The target is the COX assembly mitochondrial protein of Chlamydomonadales.

Target sequence: MAATATDTVASGLVRSGAEAVEDSHVSPHARNKIVLKLSRIGEERCKSFIEDFNLCCKGRSFGQIFCKGKYNASQECIHRYMNEANFELVARRWISAGRPRKPDWGELLAGVQEEGDRLGRGAAERAGAAKS

Starting nanobody, numbered sequentially rather than by an antibody scheme: QVQLVESGGGSVQPGGSLRLSCVVSGYSFLLRSVGWFRQVPGKGLEWVSGIDRLEGSTYYADSVKGRFTISQDNAKNTVYLQMNSLKPEDTAMYYCAADRIIIPGYPFYEYWGKGTQVTVSS

This is the structural model for those sequences.
């Protein structure tokens, strides 16, 4: 299902618990800025997966069907960074900082890359263990 | 639940114009990419055009460059494909699709509409 895990994105904009109320105070401009920052982290950290998928599809009129596994791998990587939970985290930090016009993005994004990287190492370890 | 609904298809003579619309509904703020694909019965799916909804960058297949223009109206959650100088080979079922990331020329998207028919004939 393109929707989501049970408690994070079931209704798209509804978050878990009390944090969902605070999302109503995020302007469209701030929302887009936060999503763009998360997307750029994902693009950078998942660059090899995205490139691997692009190379698989290059020069293949029909080969795109055969590259779905590589697409899925790139999406799995991107989701570690660009997801509802990370959006909520960054949005709450922005609100708590007083909704600054020029936020310290280093502070707002703190830990996002590290957590995604950690989840990626865990997934690789489980895949390696299953093969052994 | 994300839904995409295409409209604006129809029949035109060669050289004519059509404007396709794709209304994106549901909770879609994480859907950064919207694209158009087309399919002639019995043939593979062809990527036509794409737009980055956040930065506004647009992308086109070589076969439609200069003739088609993709655009958006975020207030209406709508993406458009303006098709000018239509040729018989543009005849196809046109699909709108959306995805979380931008990969230019990307052949798979996470969400798909049901399509709208475009027919170009004398």
């Amino acid at each position: 299902m393109a929707a989501t895990a049970t408690d994070t994105v079931a209704s798209g904009l509804v978050r878990s618990g009390a944090e969902a109320v605070e999302d109503s105070h995020v302007s469209p401009h701030a929302r887009n800025k936060i999503v763009l920052k998360l997307s750029r982290i994902g693009e950078e950290r998942c660059k090899s997966f995205i490139e691997d998928f692009n190379l698989c599809c290059k020069g293949r009129s029909f080969g795109q069907i055969f590259c779905k596994g590589k697409y899925n791998a790139s999406q799995e990587c991107i989701h570690r960074y660009m997801n509802e939970a990370n959006f909520e985290l960054v949005a709450r930090r922005w609100i708590s900082a007083g909704r600054p016009r020029k936020p310290d993005w280093g502070e707002l994004l703190a830990g996002v890359q590290e957590e995604g990287d950690r989840l990626g190492r865990g997934a690789a370890e489980r895949a390696g263990a299953a093969k052994s | 639940q994300v839904q995409l609904v295409e409209s604006g298809g129809g029949s035109v003579q060669p050289g004519g114009s059509l404007r396709l619309s794709c209304v994106v509904s549901g909770y879609s703020f994480l859907l950064r990419s919207v694209g158009w694909f087309r399919q002639v019965p019995g043939k593979g799916l062809e990527w036509v055009s794409g737009i980055d909804r956040l930065e506004g960058s647009t992308y086109y297949a070589d076969s439609v460059k200069g003739r088609f223009t993709i655009s958006q109206d975020n207030a209406k959650n709508t993406v458009y494909l303006q098709m000018n100088s239509l040729k018989p080979e543009d005849t196809a079922m046109y699909y709108c699709a959306a995805d979380r990331i931008i990969i230019p020329g990307y052949p798979f998207y996470e969400y798909w509409g049901k399509g709208t028919q475009v027919t170009v004939s004398s």

All structures are computed, and each effect comes from comparing predicted interfaces rather than from measurement.

The first mutant changes the binder's glutamate 55 to tryptophan, which the model estimates to diminish binding. Glu55, in CDR2, rests against target Leu36 and forms a salt bridge with target Arg40. With tryptophan there, the binder cannot be placed reliably, plausibly because a bulky neutral ring cannot pair with the arginine's charge. Glu55 stays.

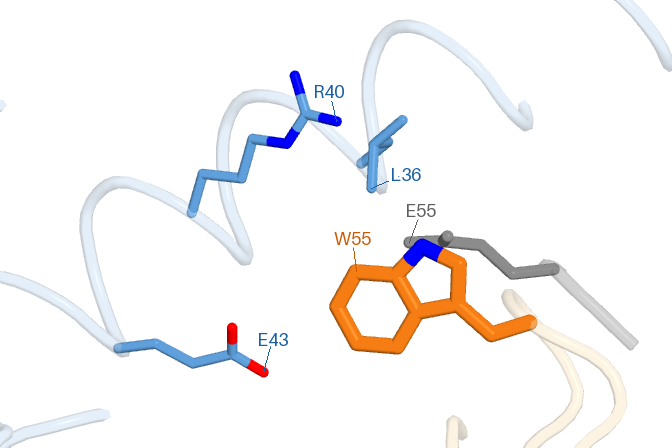
Glutamate 55 to tryptophan near target Leu36, Arg40 and Glu43, with the old side chain gray, the new one orange and target residues blue. Dashes in these pictures mark polar contacts in a single prediction; some don't hold up in repeat predictions, and the text doesn't count them.

Aspartate 99 to asparagine gives a worse predicted binder. In CDR3, Asp99 hydrogen bonds to target Tyr71 and Gln75, whereas the mutant's position on the target is uncertain. Asparagine is nearly the same size, so the result suggests a need for the carboxylate, which is charged and accepts hydrogen bonds through both oxygens.

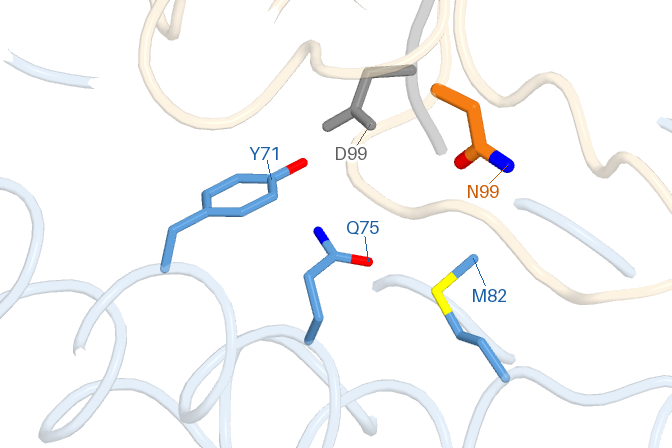
Aspartate 99 to asparagine, with target Tyr71, Gln75 and Met82.

The mutant carrying phenylalanine 108 to asparagine is predicted to bind less tightly than the best design so far. Phe108 of CDR3 nestles among target Phe53, Gln64, Ile65, Lys68 and Tyr71. No dependable arrangement emerges with asparagine, which is probably too small and polar to replace the ring in this partly aromatic patch.

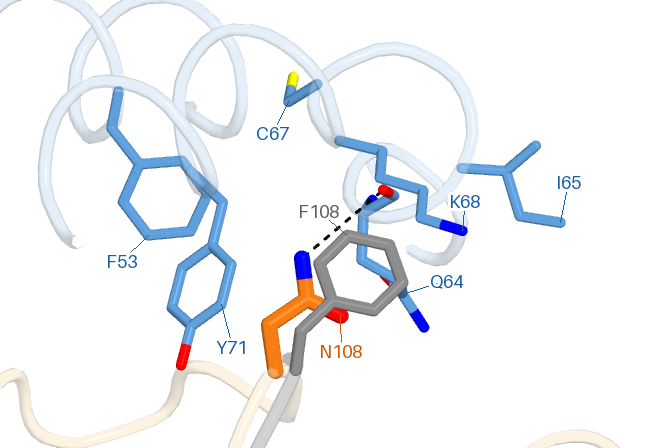
Phenylalanine 108 to asparagine, with target Phe53, Gln64, Ile65, Cys67, Lys68 and Tyr71.

For this binder, leucine 30 to histidine is expected to hinder binding. Leu30 gives CDR1 a hydrophobic contact with target Val35, and the model is unsure how the mutant docks. A polar imidazole is likely a poorer partner for valine than an aliphatic side chain.

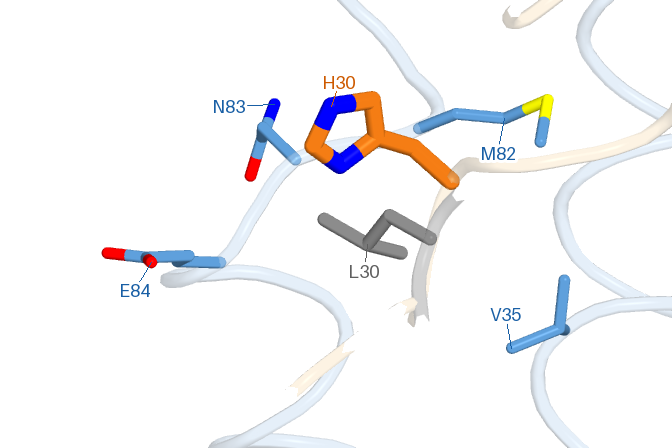
Leucine 30 to histidine, with target Val35, Met82, Asn83 and Glu84.

The model estimates that leucine 54 to proline weakens binding. Leu54 in CDR2 lies along a target helix at Asn32, Val35 and Leu36, while the mutant yields no trustworthy complex. Proline both shortens the hydrophobic reach and constrains the loop backbone, and either effect could be responsible.

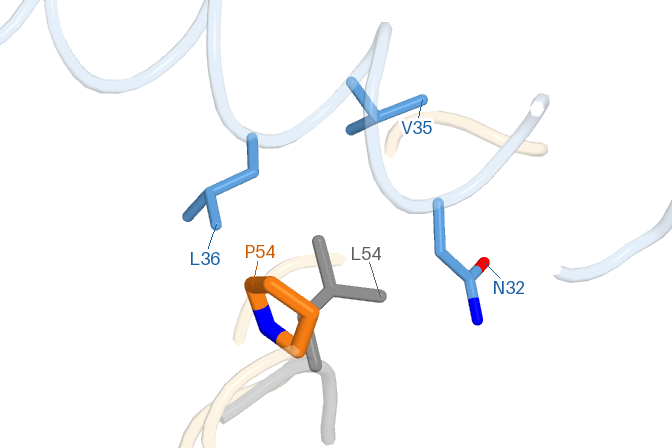
Leucine 54 to proline, laid onto the earlier design's pose, with target Asn32, Val35 and Leu36.

Arginine 32 to asparagine makes a worse binder in the prediction. From CDR1, Arg32 hydrogen bonds to target Ser39 and forms a salt bridge with target Glu43. The mutant's contacts cannot be assigned with confidence, but asparagine lacks the charge, and probably the reach, to serve these partners. The starting nanobody remains the best design so far.

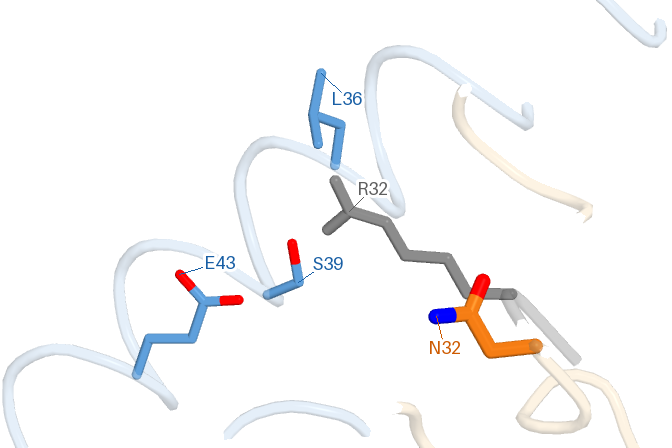
Arginine 32 to asparagine, with target Leu36, Ser39 and Glu43.

With tyrosine 109 to alanine, the complex is predicted to be far tighter than that of the best design so far. This CDR3 position only grazes target Tyr71, both before and after, so its own contacts do not explain the gain. Removing the large ring may let the neighbouring loop residues settle better against the target. Ala109 is carried forward.

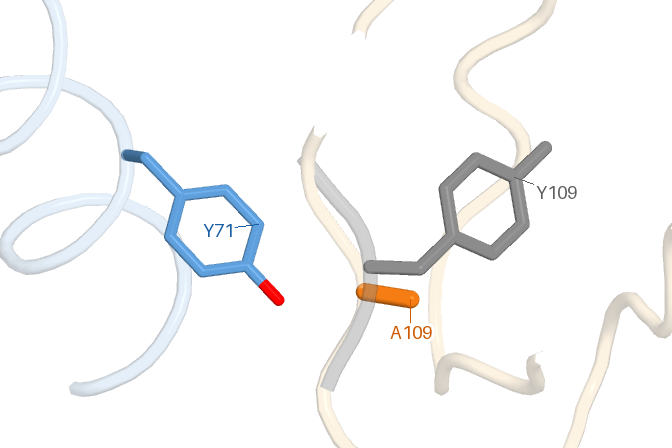
Tyrosine 109 to alanine, beside target Tyr71.

In the Ala109 binder, arginine 100 to glutamine is predicted to hinder binding severely. Arg100 in CDR3 lies against target His79 and Met82, and hydrogen bonds to His79 and the Met82 backbone. Glutamine preserves the hydrogen bonds and the Met82 contact but no longer packs against His79, and binder Tyr106 loses its contact with target Phe53. Hydrogen bonding alone therefore seems insufficient, with arginine's length or charge also contributing. Arg100 is retained.

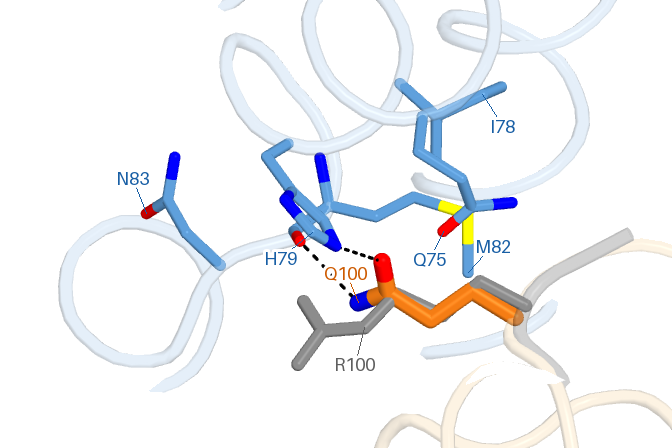
Arginine 100 to glutamine, with target Gln75, Ile78, His79, Met82 and Asn83.

The model estimates that arginine 53 to valine boosts binding. Arg53 in CDR2 hydrogen bonds to target Asn32, whereas valine makes no consistent contact, and binder Phe29 also loses its packing against target Phe87. These losses do not account for an improvement, although a compact side chain might suit the loop better than a long, flexible, charged one. Val53 joins Ala109 in the best design so far.

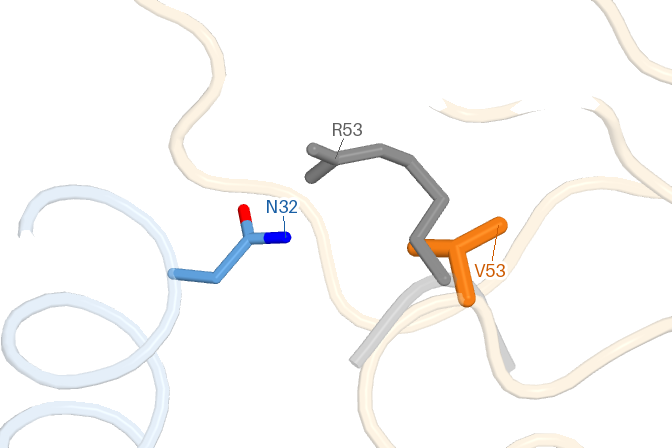
Arginine 53 to valine, beside target Asn32.

Leucine 31 to glycine produces a far worse predicted binder. Leu31 in CDR1 only brushes target Val35 and Met82, and glycine keeps just the faint Val35 contact. However, the binder shifts on the target, and its Phe29 comes away from target Arg31. Leucine may support the shape of CDR1 in a way that flexible glycine cannot, and it is kept.

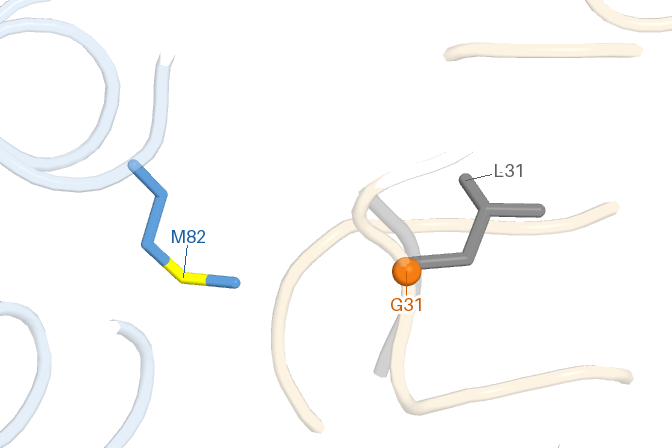
Leucine 31 to glycine, beside target Met82.

The tyrosine 27 to arginine mutant is expected to bind about as tightly as the best design so far. Tyr27 in CDR1 has no stable partner on the target, and arginine makes only glancing contact with target Val21 and Glu84. Bringing a positive charge near that glutamate appears to add little, and the mutation is not adopted.

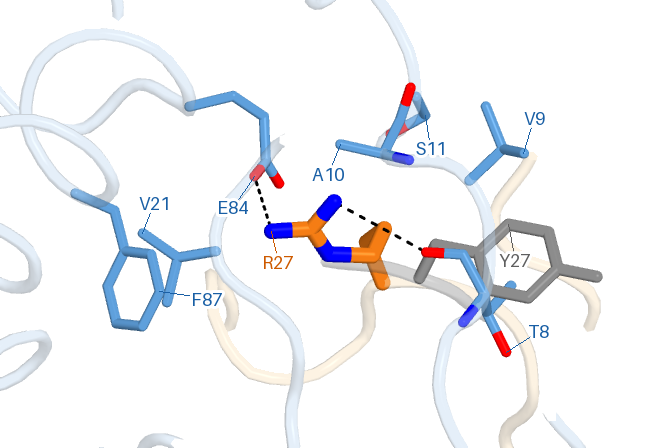
Tyrosine 27 to arginine, with target residues including Val21, Glu84 and Phe87.

For this binder, glycine 105 to histidine is neutral for predicted binding. Gly105 in CDR3 skims target Gln64, while histidine finds no lasting contact. Elsewhere, binder Pro104 takes over from Tyr106 against target Phe53, Tyr106 meets target Gln64, and binder Asp99 stops packing against target Tyr71. These gains and losses may roughly cancel. Gly105 stays.

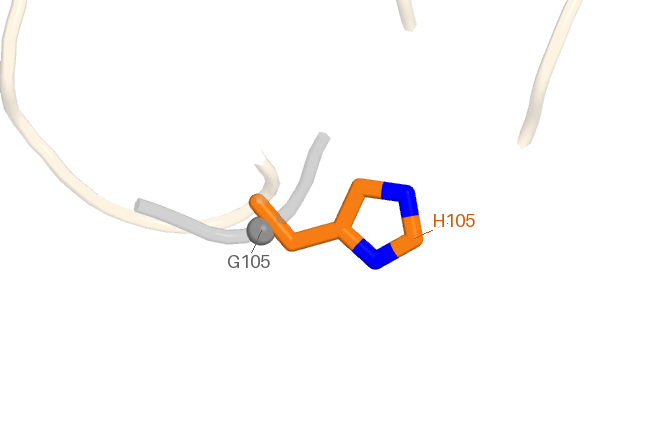
Glycine 105 to histidine, with no target residue close enough to be drawn.

By the model's estimate, arginine 100 to tyrosine diminishes binding. In the best design so far, Arg100 lies across target Ile78, His79 and Met82 and hydrogen bonds to His79 and the Met82 backbone. Tyrosine retains only the packing against His79. Binder Ile103 gains contact with target Tyr71, but binder Leu30 parts from target Glu84, and binder Glu110 loses its hydrogen bond to target His79. A rigid ring apparently cannot reproduce arginine's mix of packing and hydrogen bonding.

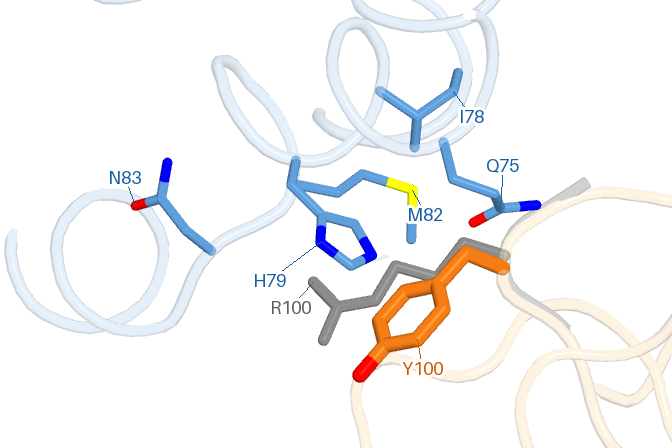
Arginine 100 to tyrosine, with target Gln75, Ile78, His79, Met82 and Asn83.

Alanine 109 to tyrosine, which restores the starting residue, gives a far worse predicted binder. Either residue again makes only marginal contact with target Tyr71. With the ring back, however, binder Arg100 no longer packs against target Met82, and the hydrogen bond from binder Glu110 to target His79 disappears. This supports an indirect effect, in which tyrosine disturbs how other CDR3 residues meet the target. Ala109 is kept.

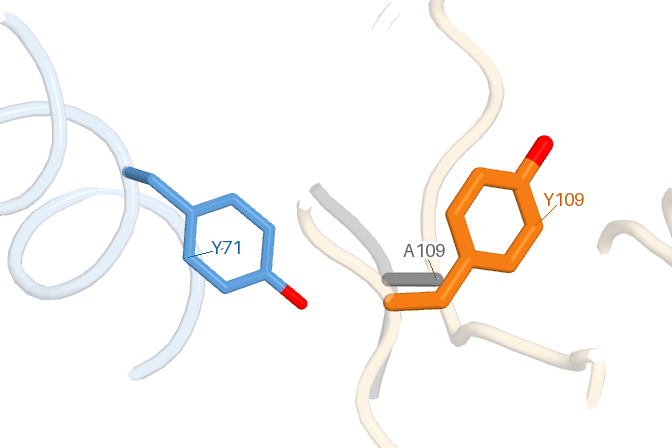
Alanine 109 to tyrosine, beside target Tyr71.

With glycine 26 to histidine, the modelled complex is about as tight as that of the best design so far. Neither residue engages the target steadily from this CDR1 position, so the added side chain seems to be tolerated without contributing. The mutation is not carried forward.

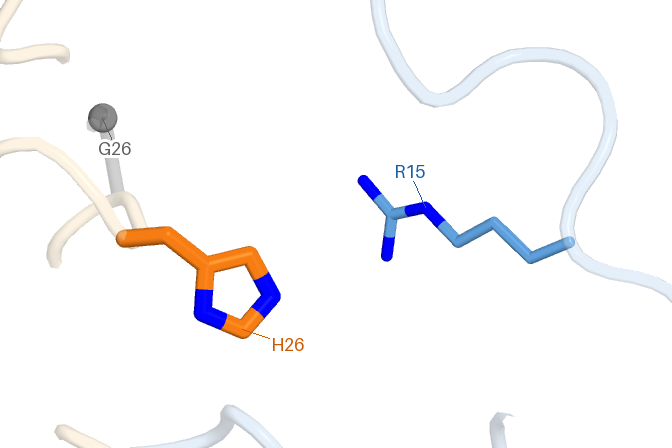
Glycine 26 to histidine, with target Arg15.

In this binder, phenylalanine 29 to tryptophan is expected to leave binding essentially unchanged. Phe29 in CDR1 leans on target Arg31, and tryptophan keeps that contact while also reaching target Glu22. The extra surface brings no evident benefit, and Phe29 stays.

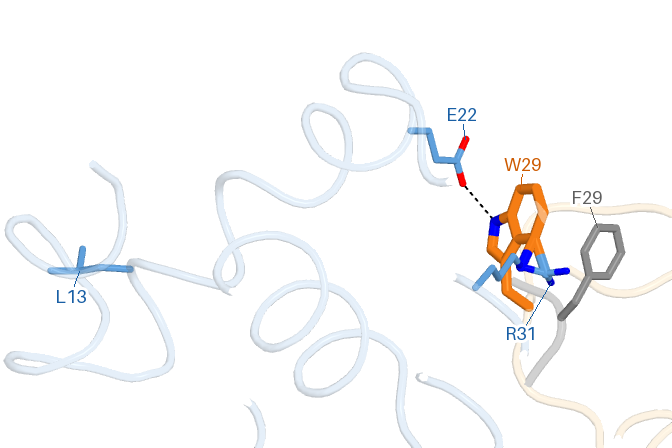
Phenylalanine 29 to tryptophan, with target Leu13, Glu22 and Arg31.

The model estimates that phenylalanine 29 to tyrosine makes little difference to binding. Tyrosine meets target Arg31 as phenylalanine does, although binder Phe108 loses its contact with target Gln64. All three aromatic residues perform alike, which suggests that a ring against Arg31 is sufficient here. The mutation is not adopted.

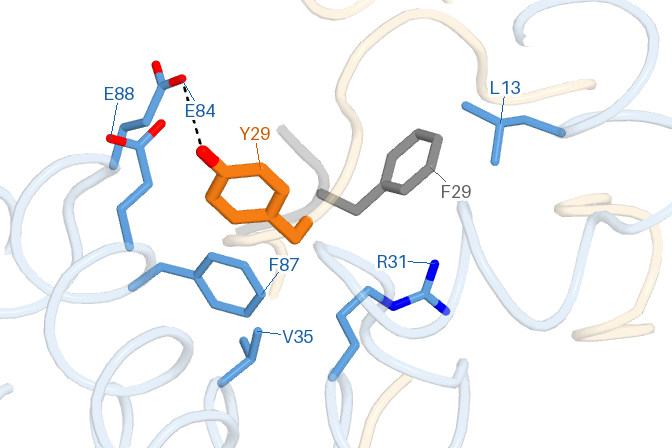
Phenylalanine 29 to tyrosine, with target residues including Arg31, Val35, Glu84 and Phe87.

Arginine 100 to phenylalanine yields a far worse binder in the prediction. The ring touches target His79 but gives up arginine's hydrogen bonds and its packing against target Ile78 and Met82. Binder Leu30 and Tyr106 also lose their contacts with target Glu84 and Phe53, respectively. Together with the glutamine and tyrosine mutants, this suggests that the site prefers a long, flexible side chain with a charged, hydrogen-donating tip.

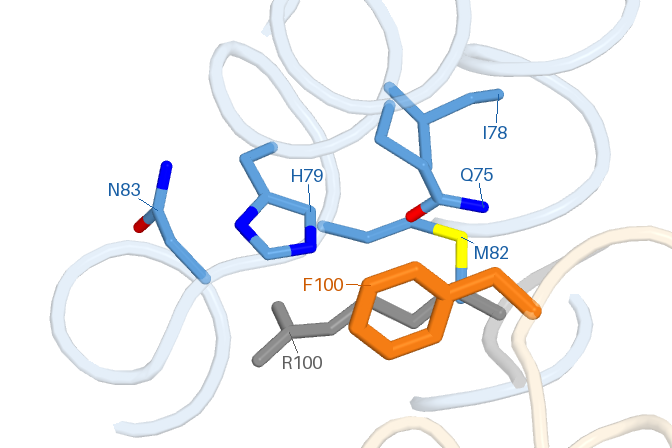
Arginine 100 to phenylalanine, with target Gln75, Ile78, His79, Met82 and Asn83.

The best design overall combines tyrosine 109 to alanine with arginine 53 to valine. It is predicted to bind far better than the starting nanobody, and its interface is modelled with confidence.

Final sequence: QVQLVESGGGSVQPGGSLRLSCVVSGYSFLLRSVGWFRQVPGKGLEWVSGIDVLEGSTYYADSVKGRFTISQDNAKNTVYLQMNSLKPEDTAMYYCAADRIIIPGYPFAEYWGKGTQVTVSS

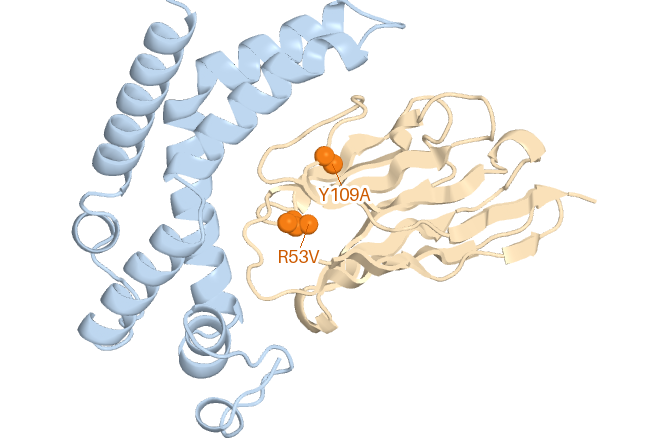
The whole final complex, with the target pale blue, the binder pale orange and the side chains that differ from the start, Val53 and Ala109, as orange spheres.

Against this largely helical site, the predictions favor hydrophobic packing combined with matched charges and hydrogen bonds. In CDR1 and CDR2, that means aliphatic Leu30 and Leu54 around target Val35, positive Arg32 opposite target Glu43, and negative Glu55 opposite target Arg40. Any of the aromatic residues tested at binder position 29 serves against target Arg31.

In CDR3, the predictions favor the Asp99 carboxylate for target Tyr71 and Gln75, Arg100 for target Ile78, His79 and Met82, and the Phe108 ring for the patch around target Phe53 and Tyr71. Binder Ile101, Ile103, Tyr106 and Pro107 extend the packing, while Glu110 and, in CDR1, Ser28 add hydrogen bonds, though no mutant tests these positions.

Residues with little direct contact also matter, as the model prefers alanine to tyrosine at binder position 109, valine to arginine at 53, and leucine to glycine at 31. The substitutions tried at 26, 27 and 105 offer no predicted gain. The changes to avoid are neutral replacements for the charged residues at 32, 55, 99 and 100, polar side chains at 30 and 108, proline at 54, glycine at 31, and a return to the bulky tyrosine at 109.